The target is a nucleotidyltransferase family protein from Rhodospirillales.

Target sequence: MSSTVAAIILAGGASRRMGAVNKLLLEWRGKPVICHVAETAISSRAGQTIVVTGHDDAAIVRALDGMALRIVHNPHFDEGLSTSLATGVTALGKDETGAAILLADMPMLHVDTLNTLIDVFVDGQGRMICVPVCQGRRGNPVLWPRHCFSDILQLVGDRGARNLMTTFKDQVREISCTDDGVLKDFDSPDDIA

Starting minibinder sequence: MNEDEIEISYERKGNQILFVFKYEEHRVYNSWDLRKLGHPVTKEDIQRQLEKFKQEFIDYVRQ

Every structure and binding outcome here is a computed prediction, with no experimental measurement behind it.

Would the E25→K + Y60→W variant bind the target more weakly than the starting sequence, or more strongly? More weakly, the prediction says. In the start, binder loop residue E25 rests against target P75, and Y60, on the binder's helix, lies over target V72, T90 and A91. The variant cannot be placed on the target with confidence. The reversed charge or the bulkier ring could be responsible, but this step cannot separate them.

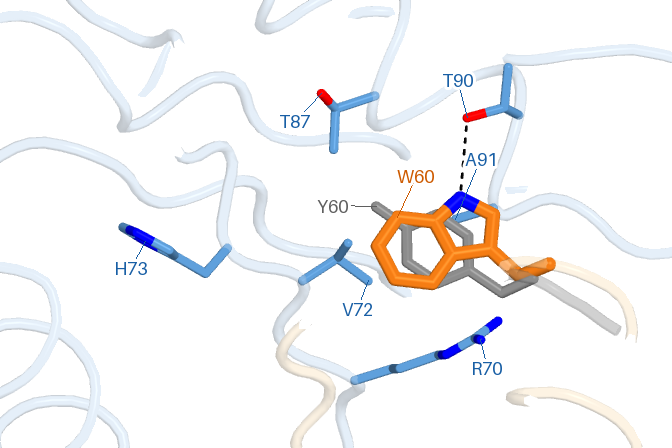
Y60→W near target V72, T90 and A91, with the old side chain in gray, the new one in orange and target residues in blue. These views use one predicted model apiece and draw its polar contacts as dashes; the discussion ignores those that don't recur across predictions.

Does E25→I impair binding to the target? No, it improves predicted binding. Both side chains touch target P75, but a proline ring offers a nonpolar surface, which probably suits isoleucine better than charged glutamate. The change is carried forward into the parent sequence, the best design so far, on which each next step builds.

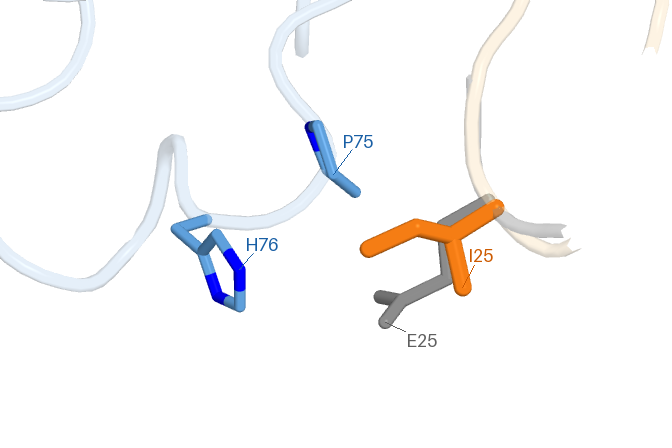
E25→I beside target P75 and H76.

Is the F57→I variant a weaker or stronger partner for the target? Far weaker, by prediction. Binder F57, on the helix, only grazes target R70, yet the variant has no reliable modelled position. So light a contact does not explain the loss; the ring may instead support the binder's own core. F57 stays.

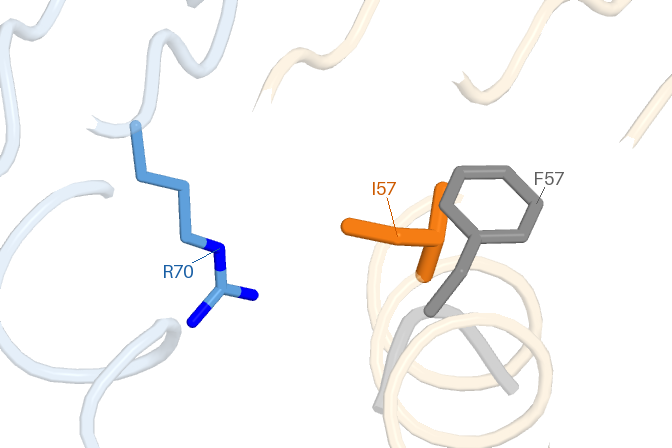
F57→I near target R70.

Would Q63→L make binding weaker than in the parent sequence, or stronger? Much weaker, according to the prediction. Q63, the binder's last residue, leans on target T90 and hydrogen-bonds to its backbone. With leucine, no dependable complex emerges. Its side chain cannot form hydrogen bonds, so the change plausibly removes a polar anchor.

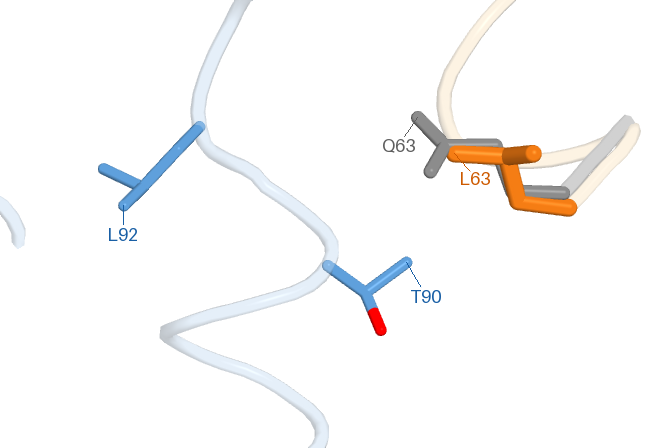
Q63→L near target T90 and L92.

Does I25→T + S31→V impair binding? Yes, predicted binding is severely impaired. In the parent sequence, binder I25 meets target P75, and S31, on the binder's third strand, hydrogen-bonds to the backbone of target M67. The variant's placement is uncertain. Threonine offers less nonpolar surface and valine lacks serine's hydroxyl, so either change, or both, could be costly.

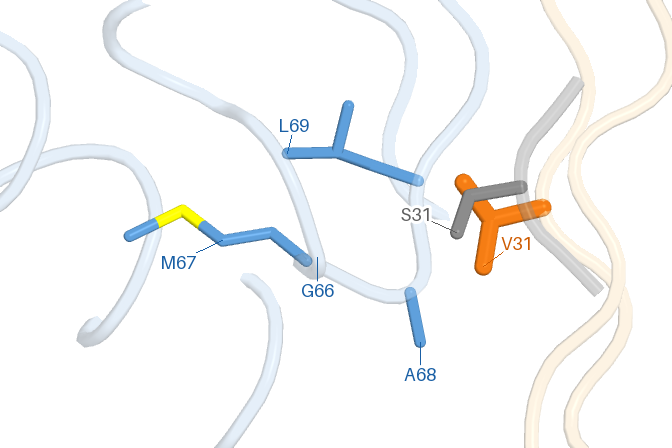
S31→V beside target G66, M67, A68 and L69.

Is the K13→Y variant a weaker or stronger partner? A much weaker one, it appears from the modelling. K13, on the binder's first strand, forms a salt bridge with target D65. Tyrosine has no positive charge to offer that aspartate, which may be why the variant finds no well-defined place on the target.

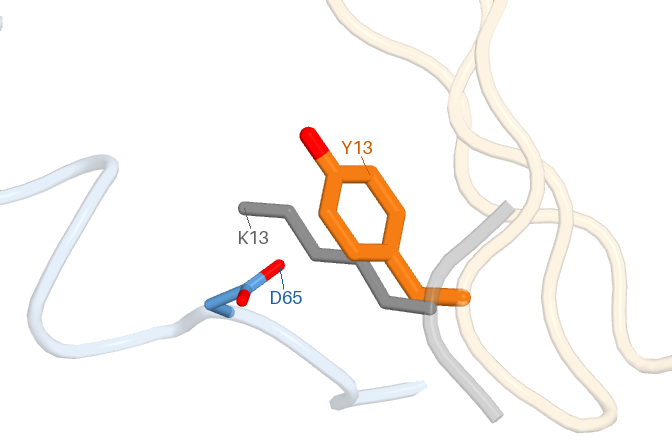
K13→Y near target D65.

Would the Y60→F variant bind more weakly than the parent sequence, or more strongly? Probably neither; the predictions are roughly equal. Phenylalanine covers target V72, T90 and A91 as tyrosine does, and also reaches target T87. This suggests that the ring does the work and the hydroxyl is dispensable. With no clear gain, Y60 is retained.

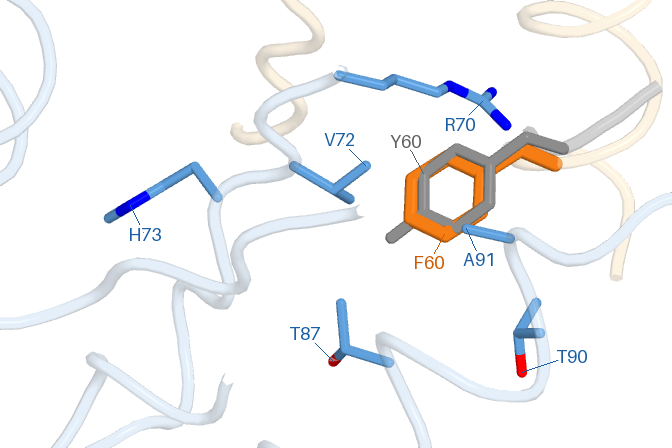
Y60→F among target V72, T87, T90 and A91.

Does V28→I impair binding? No, binding is predicted to improve. This residue sits on the binder's third strand, which pairs with a target strand, and it touches target R70 and V72 before and after the change. Isoleucine keeps valine's strand-friendly branching next to the backbone and adds a carbon, perhaps filling the space more snugly. I28 joins the parent sequence.

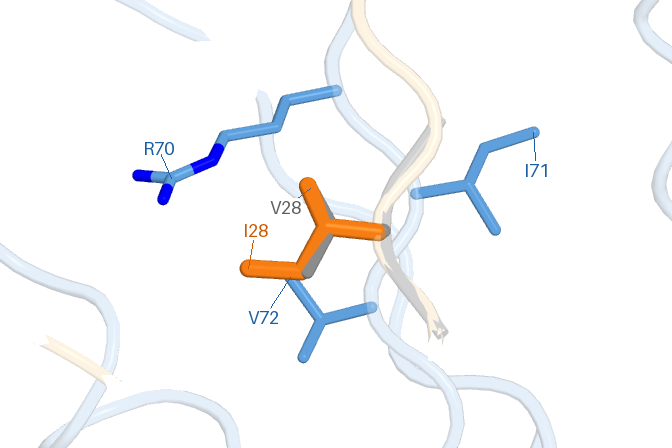
V28→I beside target R70, I71 and V72.

Is the R27→M variant a weaker or stronger partner? Neither, as computed. On the binder's third strand, arginine and methionine both lie against target H73 and make a backbone-to-backbone hydrogen bond with it. That bond needs no particular side chain, and the positive charge seems unnecessary. The parent sequence keeps R27.

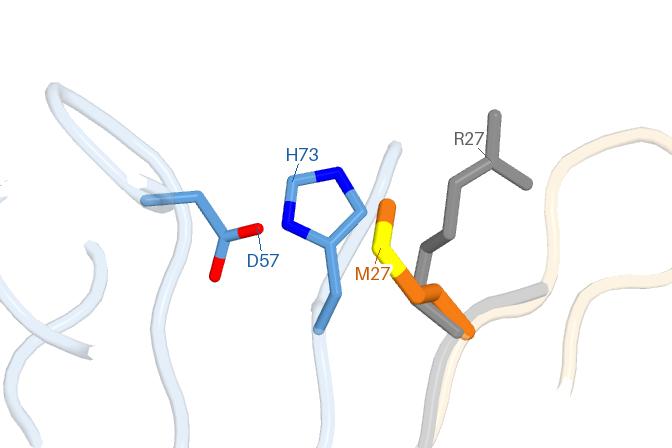
R27→M near target D57 and H73.

Would Q16→M + Q49→L make binding weaker or stronger? Far stronger, the prediction indicates. On the binder's second strand, Q16 touches target G66 and hydrogen-bonds to its backbone, whereas methionine settles against target A68. Binder position 49, on the helix, has no consistent target contact as either glutamine or leucine. The new nonpolar contact may help, or leucine may steady the binder's helix, but neither change can be credited alone. Both are carried forward.

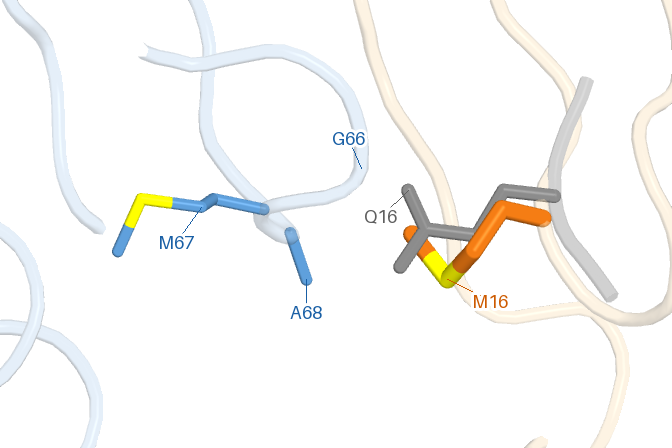
Q16→M beside target G66, M67 and A68.

Does I28→L impair binding? Yes, predicted binding is impaired. Both side chains touch target V72, so the contacts do not account for the difference. Leucine branches farther from the backbone than valine or isoleucine, and may suit the strand or the available space less well. I28 remains.

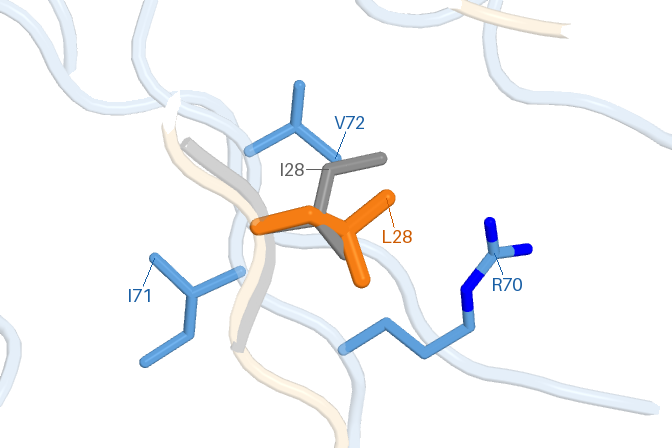
I28→L beside target R70, I71 and V72.

Is the R27→K variant a weaker or stronger partner? Apparently neither, in the prediction. Lysine preserves the backbone hydrogen bond and the contact with target H73, and adds a salt bridge to target D57. The extra charge pair brings no evident benefit, which fits the idea that this position contributes mainly through its backbone. The change is not adopted.

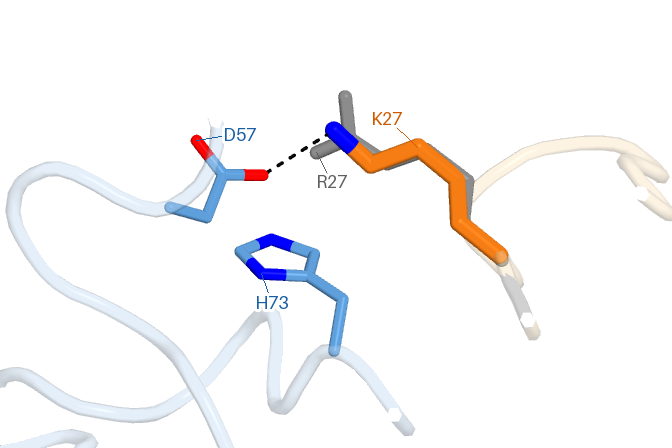
R27→K near target D57 and H73.

Would the Y29→F variant bind more weakly than the parent sequence, or more strongly? Much more weakly, by computation. On the binder's third strand, either ring lies against target V61 and I71, and the backbone hydrogen bond to I71 persists, so these contacts leave the drop unexplained. Only the hydroxyl is removed. It hydrogen-bonds to target D57 in the starting design, which hints at a polar role, although that bond is not seen in the current parent sequence.

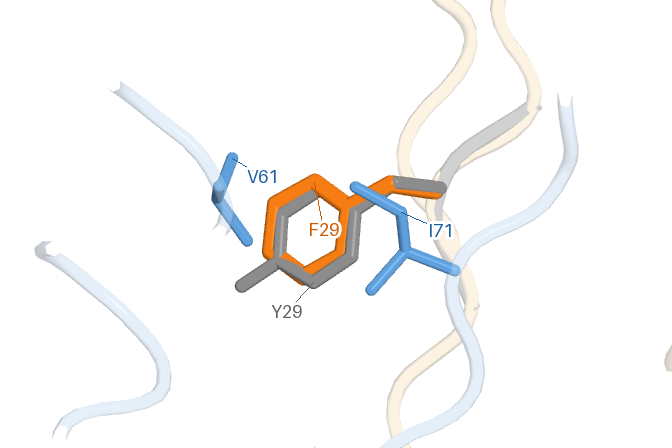
Y29→F beside target V61 and I71.

Does N30→D impair binding? No, it strengthens predicted binding. Asparagine, on the binder's third strand, simply rests against target R70, while aspartate forms a salt bridge with it. The two are nearly the same shape, so the added negative charge is the likely source of the gain. D30 enters the parent sequence.

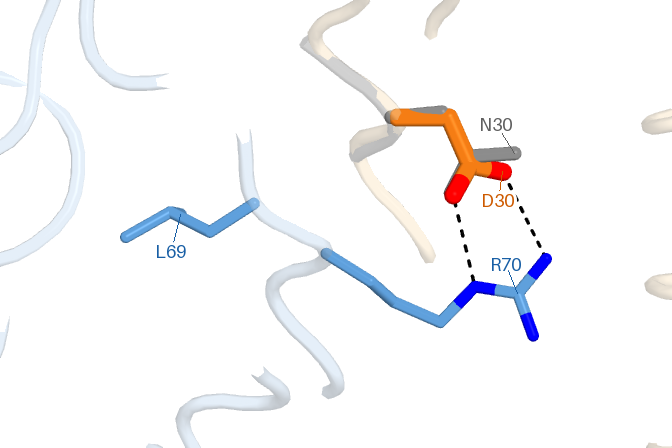
N30→D near target L69 and R70.

Is the E56→Q variant a weaker or stronger partner? The two are predicted to be about equal. E56, on the binder's helix, also forms a salt bridge with target R70; glutamine touches the same arginine and hydrogen-bonds to it. A neutral partner seems sufficient here, possibly because binder D30 already supplies a countercharge. E56 is kept.

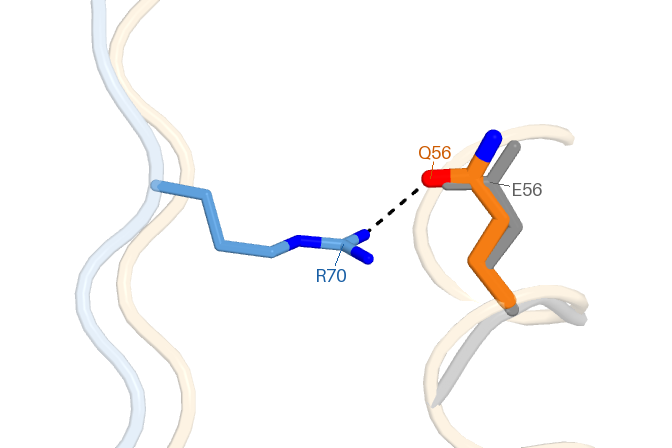
E56→Q near target R70.

Would M16→V make binding weaker or stronger? Most likely neither, as modelled. Methionine touches target A68, while the shorter valine meets target G66 instead. Elsewhere, the hydrogen bond from binder S31 to the backbone of target M67 disappears without a clear net cost. M16 stays in the parent sequence.

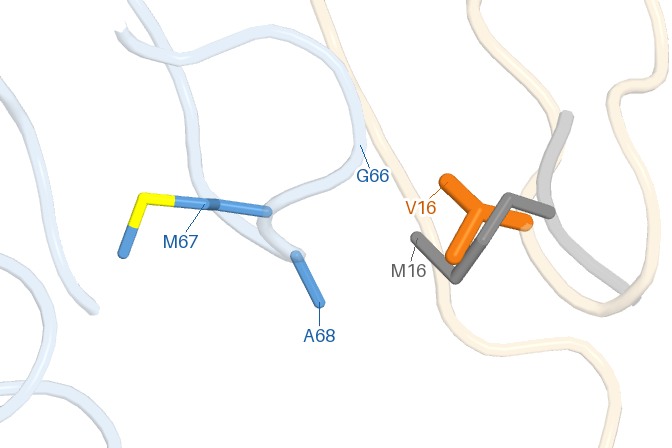
M16→V beside target G66, M67 and A68.

Does M16→I impair binding? No; predicted binding is left intact. Isoleucine only brushes target G66 and A68, and binder S31 again loses its hydrogen bond to target M67. Neither that bond nor methionine's close contact with A68 therefore appears essential in this background. With no gain, this change is also set aside.

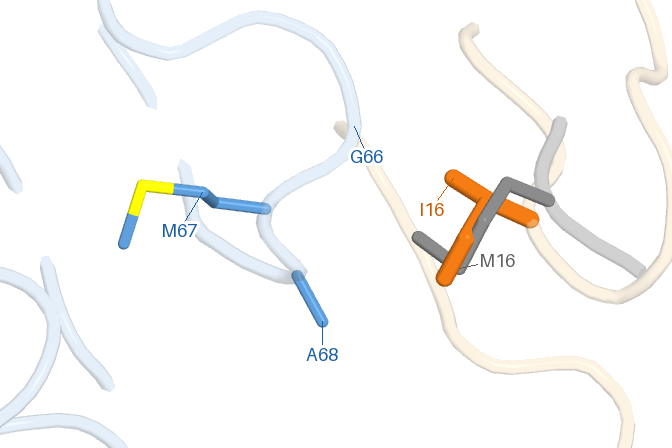
M16→I beside target G66, M67 and A68.

The best design overall carries Q16→M + E25→I + V28→I + N30→D + Q49→L. It is predicted to bind far better than the start, and its interface is modelled with confidence.

Final sequence: MNEDEIEISYERKGNMILFVFKYEIHRIYDSWDLRKLGHPVTKEDIQRLLEKFKQEFIDYVRQ

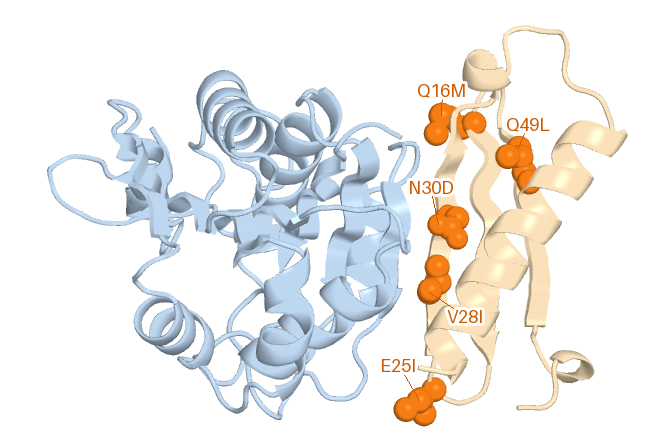
The whole final complex, with the target in pale blue, the binder in pale orange and the side chains that differ from the start as orange spheres.

For this target, the predictions favor a binder strand that pairs with the target's strand, with backbone hydrogen bonds from binder positions 27, 29 and 31 to target H73, I71 and L69. Along it, they favor isoleucine at 28 against target R70 and V72, tyrosine at 29 against target V61 and I71, and aspartate at 30 opposite target R70. Around the strand, they favor isoleucine at binder position 25 on target P75, lysine at 13 for target D65, tyrosine or phenylalanine at 60 over target V72, T90 and A91, and glutamine at 63 for the backbone of target T90.

Other binder positions allow more freedom: 27 accepts arginine, lysine or methionine, 56 accepts glutamate or glutamine, and 16 accepts methionine, valine or isoleucine. A nonpolar residue at 16 together with leucine at 49 is favored, though their separate contributions are unknown.

The predictions argue against trading the charged or polar anchors at binder positions 13 and 63 for tyrosine and leucine respectively, placing leucine at 28, removing the hydroxyl of Y29, or replacing the ring of F57 with isoleucine. They also disfavor E25→K + Y60→W and I25→T + S31→V, but only as pairs.